The binder covers a mixed surface on its target, a PPOX class F420-dependent oxidoreductase from Streptomyces. Strands and loops present a patch of aliphatic and aromatic side chains, bordered by arginine-rich segments. The binder, an 82-residue minibinder, meets this surface with its second and third helices and the loop between them.

Target sequence: MTGPPHLAVLTTLLPDGHPQSHVVWVGHEPGRLLVNTERHRAKYRNVLRDSRVTVLLVDGHDPHRFLEVRGAVTEVVGGSAARQHADRLSHAYRGRGYPSESIRTERVVLVIEPLRCLAAQGPSLRTLDAGPRGQGEWSPPRPE

Starting binder sequence: GDYERMARALRELRRAAKEVMEESDDEELKDALNFHLGYMLLALIAFKGAEDPDDKEEAKKLFNFAKEDLKEAMEEWKRKRQ

Here is the predicted structure of the unmutated complex.
């Protein structure tokens, strides 16, 4: 449980519904994922408008191991709890607290409830869901 | 500009980290170096692709955090082997 944190990407929806991906730090609680951000960031505004998100977690040791979590932001926590959470995430990712001088607007925690998860493990597990096996090239799957 | 400087720093630090990883048998260290390099690359791509100045600023911040941590891990390894 105390292994290295994951490389993490949060995907949110822009006003026109187009997805936007953000590089983030992700924390964990039983049954929930936690992303810490600031009120002025696009990811905060996007989830207030449309709570649906996807989180991609990539294993820090083996990039062919990843977890895709489809879910929704069900709670936004502010105040001192969010500030403390930023410090905990910074300790997990960097081994030190989050520098106060790097904070521009109020920190908030986006509490994400997972609704569906997909796990992938190495090339031997990426059959038809991973797309075609063209070495050095990619193409979309053909329609049936 | 900033993208070119960040990209150059990543290339140089990747080479330095590979030399450390080839010399060390410390798997925890190797995992940490790869993790920081991974975050630097992701942050560089996010910086290049962002149109919003706030998103660019955030990507650059994350890039610099990972860069500092990568350098620190390699410096600590060098000190310990002496």

All structures and binding effects described here are computed, not measured. Each round mutates the best design so far, called the reference, and is judged against it.

Round 1 changes glutamate 57 to aspartate and phenylalanine 65 to leucine, both in helix 3. The glutamate forms a salt bridge with target Arg41, and the phenylalanine lies against target Trp25, Arg94, Tyr98 and Pro99. In the prediction, the variant looks like a far worse binder than the starting design. It has no reliable pose, but both shorter side chains may fall short of their partners.

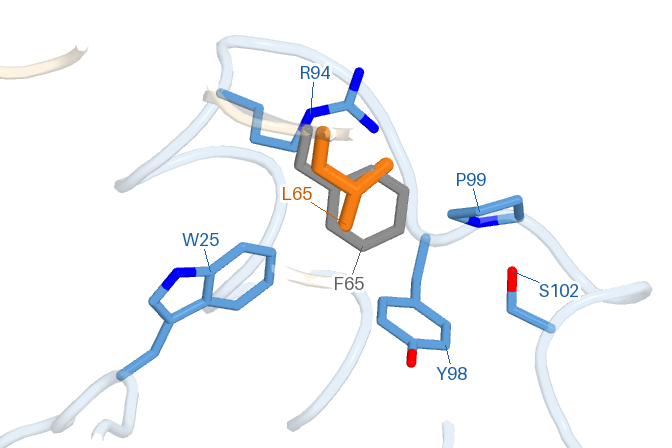
Phenylalanine 65 to leucine, with the old side chain gray, the new one orange, and target residues including Trp25, Arg94 and Tyr98 blue. In every panel, a dashed line is a polar contact in that particular model; the text follows the consensus of the predictions, so the two can differ.

Round 2 changes alanine 43 to serine in helix 2 and alanine 50 to glutamine in the loop. The first grazes target Val23; the second has no steady contact. In simulations, the variant is predicted to bind more favorably, and it becomes the reference. The serine remains marginal, while the glutamine hydrogen-bonds to target Gln20 and the Ser21 backbone, making its longer, polar side chain the likelier contributor.

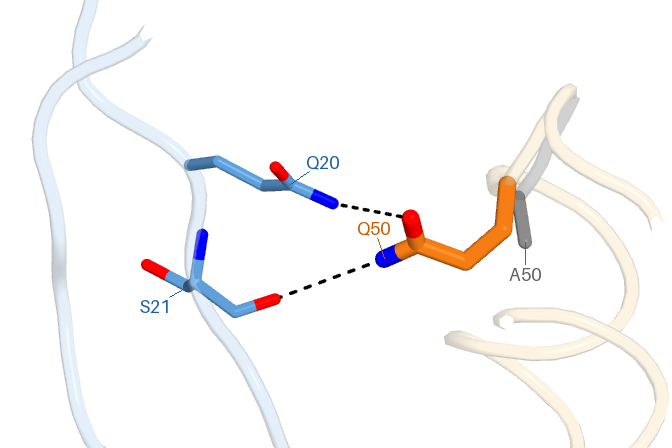
Alanine 50 to glutamine, beside target Gln20 and Ser21.

Round 3 changes tyrosine 39 to tryptophan and glycine 49 to isoleucine in helix 2. The tyrosine sits among target Leu7, Val23, Trp25 and Tyr93 and hydrogen-bonds to the target backbone at His6, Ala8 and Val24; the glycine has no steady partner. Predicted affinity comes out far behind the reference. The variant cannot be placed with confidence, though tryptophan's extra bulk and missing hydroxyl are plausible causes.

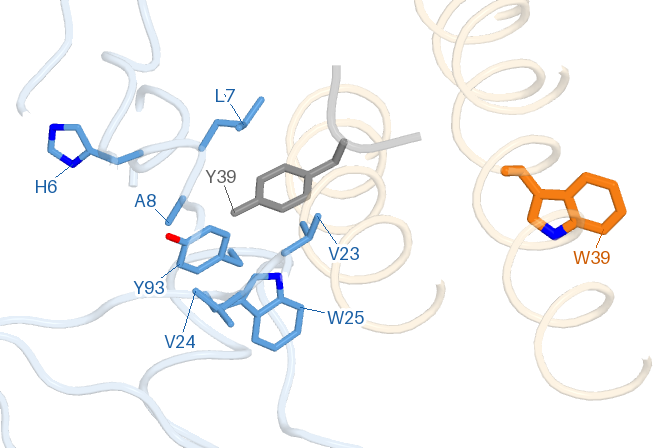
Tyrosine 39 to tryptophan, laid onto the reference pose near target Leu7, Val23, Trp25 and Tyr93.

Round 4 pairs glycine 49 to isoleucine with lysine 61 to isoleucine. The helix 3 lysine hydrogen-bonds to the backbone of target Ser102 and lies near target Arg41. The mutations are predicted to make binding more potent, and both are carried forward. Each isoleucine only brushes the target, while binder Gln50 shifts its hydrogen bond from target Gln20 to His22, and binder Ala46 and Asp52 gain packing. Relief of repulsion between the lysine and arginine may contribute.

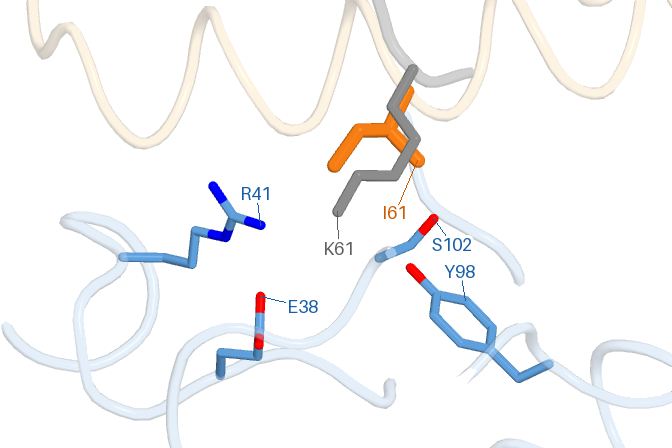
Lysine 61 to isoleucine, near target Arg41, Tyr98 and Ser102.

Round 5 combines aspartate 31 to arginine with tyrosine 39 to tryptophan. The helix 2 aspartate hydrogen-bonds to target His61, and the tyrosine to the target backbone. The modelled binder is likely looser than the reference. Both replacements still pack against the target but lose those hydrogen bonds, suggesting that packing alone does not compensate.

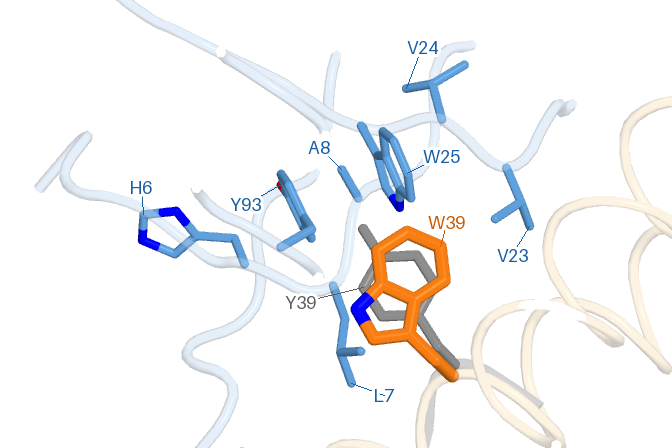
Tyrosine 39 to tryptophan, among target Leu7, Val23, Val24 and Trp25.

Round 6 changes leucine 42 to tryptophan in helix 2 and glutamate 58 to glutamine in helix 3. The leucine touches target Leu7; the glutamate hydrogen-bonds to target Thr37, rests against Arg41 and pairs with Lys43. The variant is predicted to be a far weaker binder. The tryptophan adds contact with target Val9, but the glutamine loses target Thr37 and holds Lys43 by only a hydrogen bond. Lost charge pairing may explain the drop, though added bulk could also matter.

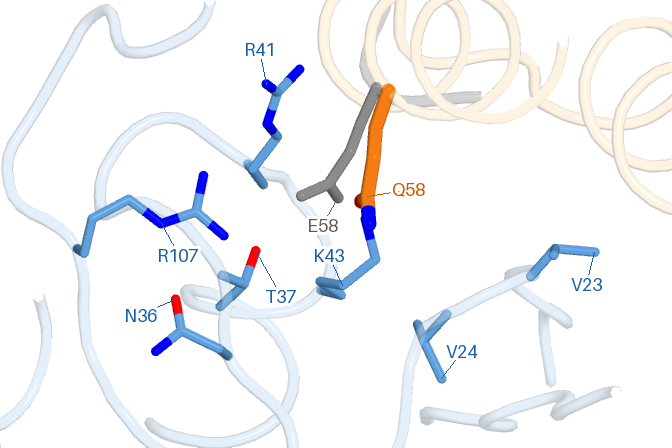
Glutamate 58 to glutamine, near target Thr37, Arg41 and Lys43.

Round 7 changes histidine 36 to alanine and tyrosine 39 to tryptophan. Of these helix 2 residues, only the tyrosine steadily engages the target, at the hydrophobic patch. The modelled variant looks like a worse binder than the reference. The alanine makes no lasting contact, and the tryptophan packs without bonding to the target backbone, again pointing to the missing hydroxyl.

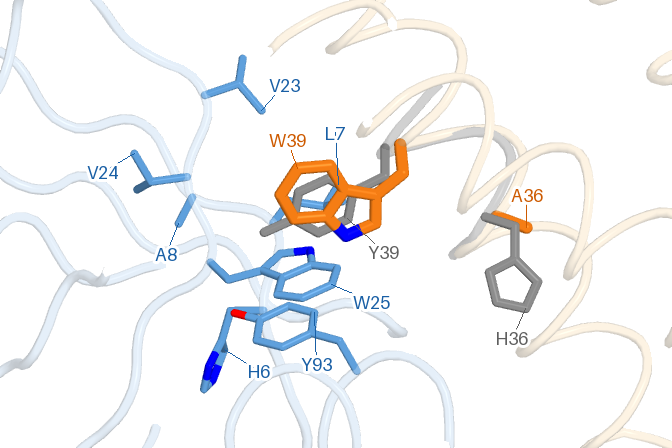
Tyrosine 39 to tryptophan and histidine 36 to alanine, with target Leu7, Trp25 and Tyr93.

Round 8 joins tyrosine 39 to tryptophan, at the same patch, with lysine 80 to alanine, a helix 3 position off the interface. In simulations, the variant is predicted to bind far less favorably. The tryptophan again lacks the backbone hydrogen bonds, and binder Phe35 and Glu58 lose contact with target His6 and Thr37, respectively. Tryptophan is the common suspect, but the contacts do not clearly explain why the penalty varies between rounds.

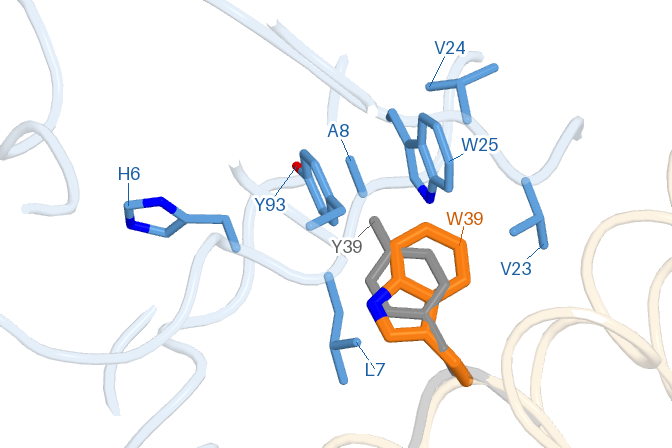
Tyrosine 39 to tryptophan, near target His6, Ala8 and Val24.

Round 9 changes glutamate 58 to glutamine and alanine 59 to isoleucine. The glutamate pairs with target Lys43, and its neighbor skims target Val23. Computed affinity comes out far behind the reference, and no dependable pose emerges. Neutralizing the glutamate may be costly, as in round 6, although crowding by isoleucine cannot be excluded.

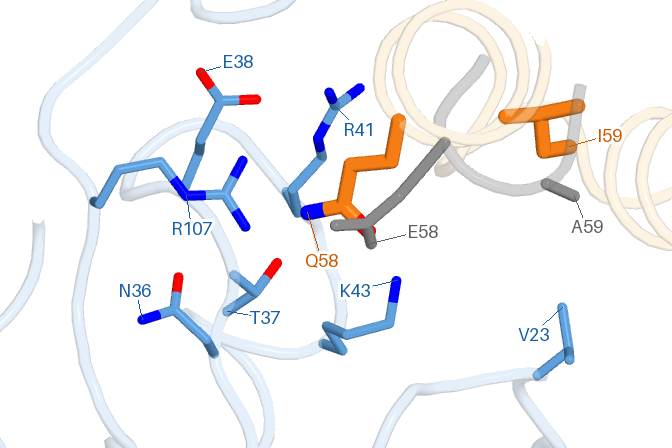
Glutamate 58 to glutamine and alanine 59 to isoleucine, laid onto the reference pose near target Val23, Thr37 and Lys43.

Round 10 changes aspartate 55 to asparagine and aspartate 69 to asparagine in helix 3. The first pairs with target Lys43 and hydrogen-bonds to the target backbone at Ala42 and Lys43; the second bridges target Arg94 and Arg96. The mutations are expected to make binding far less potent. The pose is uncertain, but because asparagine nearly preserves shape, lost charge is the likely cause.

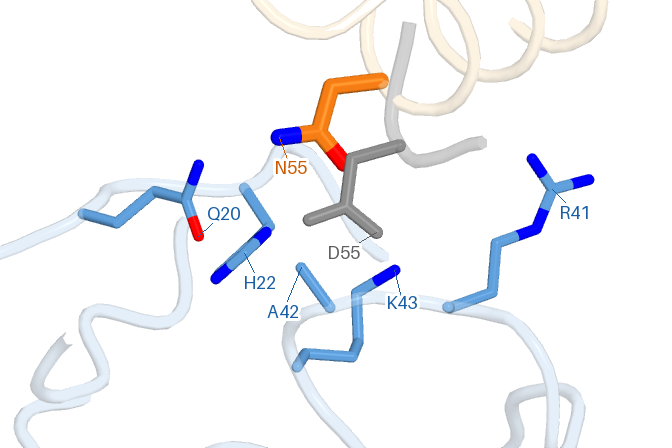
Aspartate 55 to asparagine, beside target Arg41, Ala42 and Lys43.

Round 11 changes leucine 42 to alanine and glutamate 58 to arginine, whose original partners include target Leu7 and Lys43, respectively. The modelled binder is likely far looser than the reference and has no trustworthy placement. Alanine offers less hydrophobic surface, and arginine would probably be repelled by target Arg41 and Lys43.

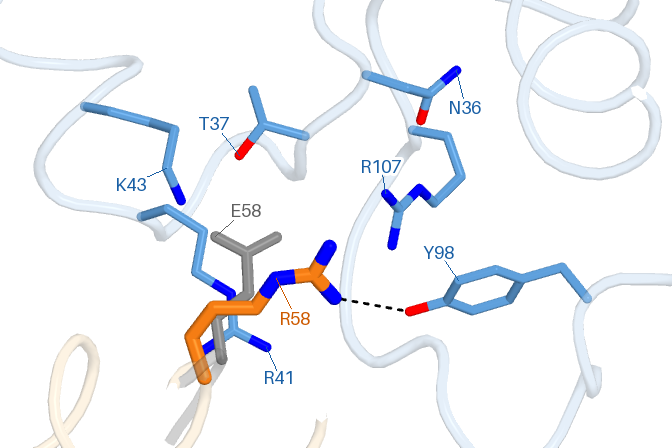
Glutamate 58 to arginine, near target Arg41, Lys43 and Arg107.

Round 12 changes glutamate 57 to arginine and isoleucine 61 to threonine. The glutamate forms salt bridges with target Arg41 and Arg104; the isoleucine lightly touches target Arg41, Tyr98 and Ser102. The variant is a far weaker binder in the prediction. The new arginine faces the like charge of target Arg104, while the threonine stays peripheral, so charge reversal is the more plausible explanation.

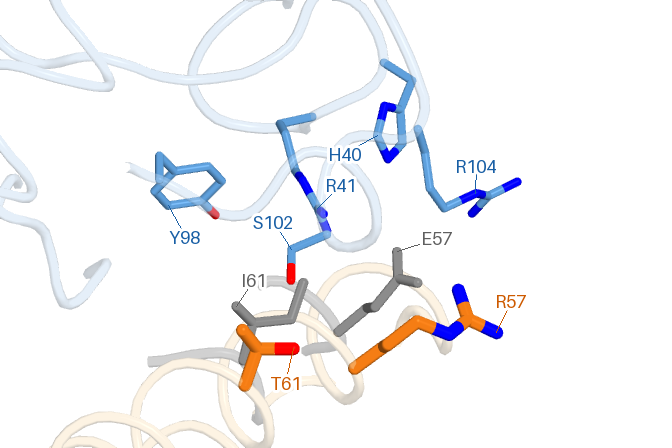
Glutamate 57 to arginine and isoleucine 61 to threonine, with target Arg41, Ser102 and Arg104.

Round 13 changes alanine 46 to aspartate and glutamine 50 to threonine. The helix 2 alanine rests on target Val23, and the glutamine engages target Gln20, Ser21 and His22. The modelled variant looks neither better nor worse, so the reference stands. The aspartate contacts target His22 and Val23, hydrogen-bonding to the latter's backbone, while the shorter threonine gives up the glutamine's bonds. Gain and loss may cancel.

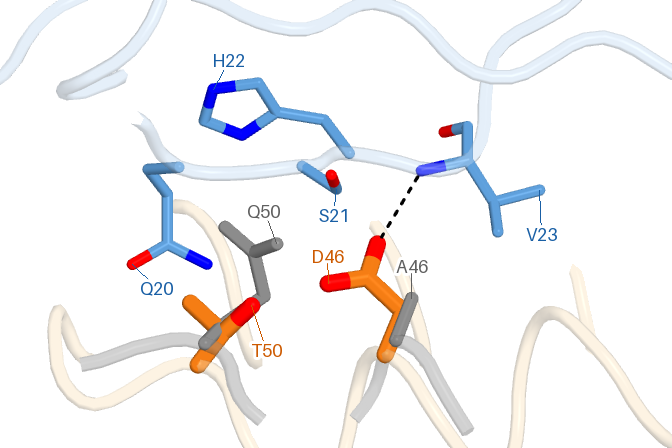
Alanine 46 to aspartate and glutamine 50 to threonine, along target Gln20 through Val23.

Round 14 changes aspartate 55 to alanine and glutamate 72 to phenylalanine. These helix 3 acids pair with target Lys43 and Arg96, respectively. From simulations, the variant is expected to bind less favorably than the reference. The alanine has no steady contact and the phenylalanine only grazes target Arg96, consistent with a cost for removing salt bridges.

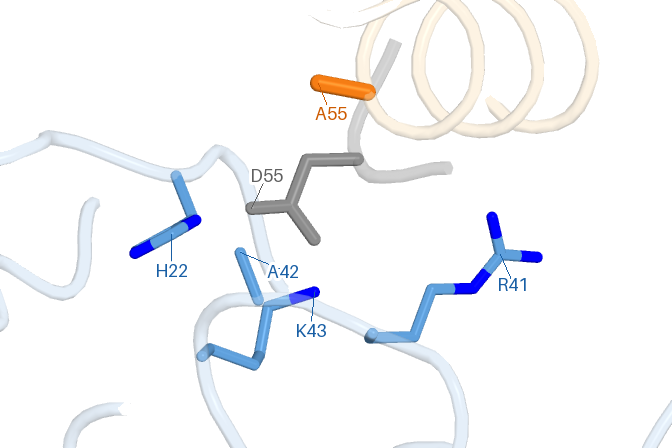
Aspartate 55 to alanine, near target Ala42 and Lys43.

Round 15 changes leucine 29 to phenylalanine and alanine 46 to glycine in helix 2. The leucine has no regular target contact; the alanine touches target Val23. Predicted affinity comes out ahead, and the variant becomes the reference. The phenylalanine stays off the interface and the glycine scarcely reaches target Val23, but binder Ile49 and Leu62 gain packing on target Ser21 and Val24, respectively. The helices may settle differently, though neither mutation's own contacts explain the gain.

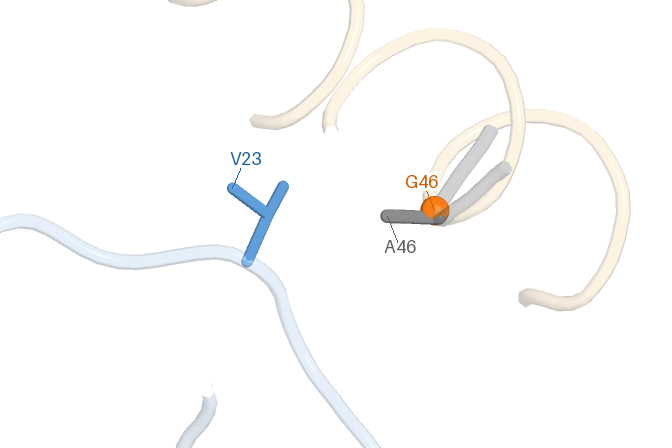
Alanine 46 to glycine, beside target Val23.

Round 16 changes phenylalanine 35 to glutamate and phenylalanine 65 to leucine. The first, in helix 2, covers target Pro5, His6, Leu7, Gly60 and Tyr93; the second meets target Trp25, Arg94, Tyr98 and Pro99. The mutations are predicted to leave binding far less potent. The glutamate touches only target Pro4, the leucine loses target Tyr98, and binder Asp31 and Tyr39 shed hydrogen bonds. The rings probably supply both packing and support for neighboring contacts.

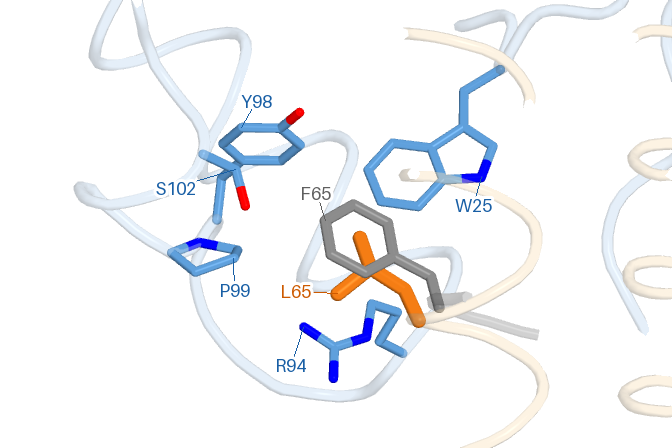
Phenylalanine 65 to leucine, among target Trp25, Arg94, Tyr98 and Pro99.

Round 17 changes aspartate 52 to tryptophan in the loop and aspartate 69 to glutamate. The first touches target Ala42 and pairs with Arg45; the second bridges target Arg94 and Arg96. The computed binder is likely far looser than the reference, and its pose is unresolved. A lost salt bridge, added bulk or a misplaced longer acid could each be responsible.

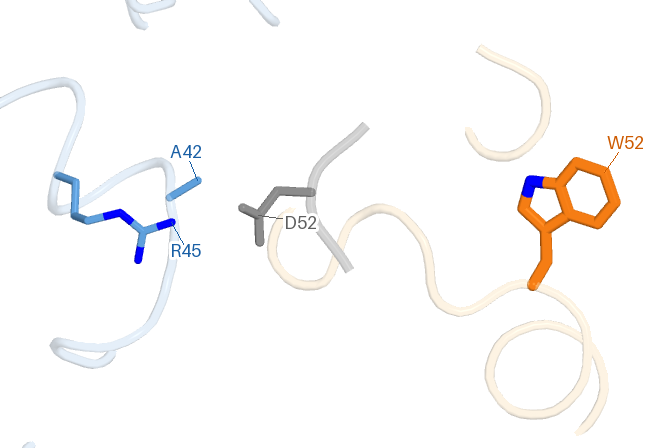
Aspartate 52 to tryptophan, laid onto the reference pose beside target Ala42 and Arg45.

Round 18 changes aspartate 55 to glutamate and aspartate 69 to glutamine. The former engages target Ala42 and Lys43, the latter target Arg94 and Arg96. The variant is predicted to be a far weaker binder. With no reliable pose, the explanation is tentative: extra length may disrupt the backbone hydrogen bonds, and glutamine cannot form salt bridges.

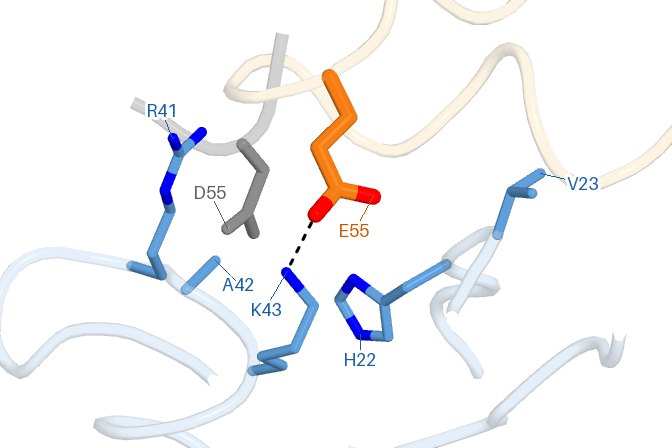
Aspartate 55 to glutamate, near target Arg41, Ala42 and Lys43.

The best design overall is the round 15 variant, predicted to bind far better than the start. It carries Phe29, Ser43, Gly46, Ile49, Gln50 and Ile61.

Final binder sequence: GDYERMARALRELRRAAKEVMEESDDEEFKDALNFHLGYMLLSLIGFKIQEDPDDKEEAKILFNFAKEDLKEAMEEWKRKRQ

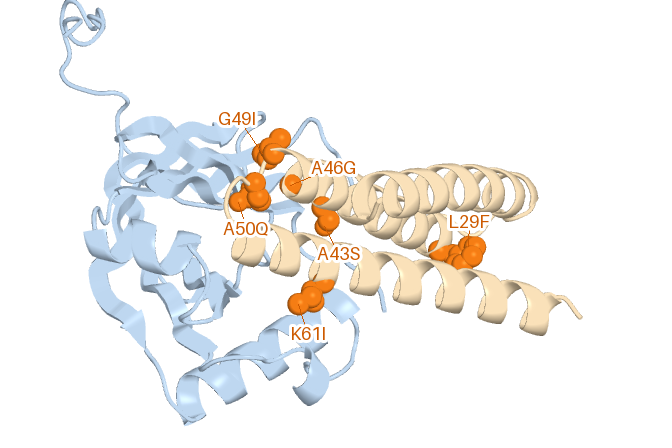
The final complex, with the target pale blue, the binder pale orange, and side chains that differ from the start as orange spheres.

The predictions favor a hydrophobic center flanked by acids. Binder Phe35, Tyr39 and Phe65, supported by Leu42 and Leu62, cover the patch around target Leu7, Val23, Trp25 and Tyr93, where tyrosine also bonds to the backbone. Binder Asp52, Asp55, Glu57 and Glu58 complement target Arg41, Lys43, Arg45 and Arg104, while binder Asp69 and Glu72 face target Arg94 and Arg96. The favored design also has a hydrogen-bonding glutamine at binder position 50, a small residue at 46 and an uncharged one at 61, although paired mutations leave individual credit uncertain. The predictions argue against tryptophan at binder position 39, shrinking the interface phenylalanines, and neutralizing or reversing the acids, and they give no support for exchanging aspartate and glutamate.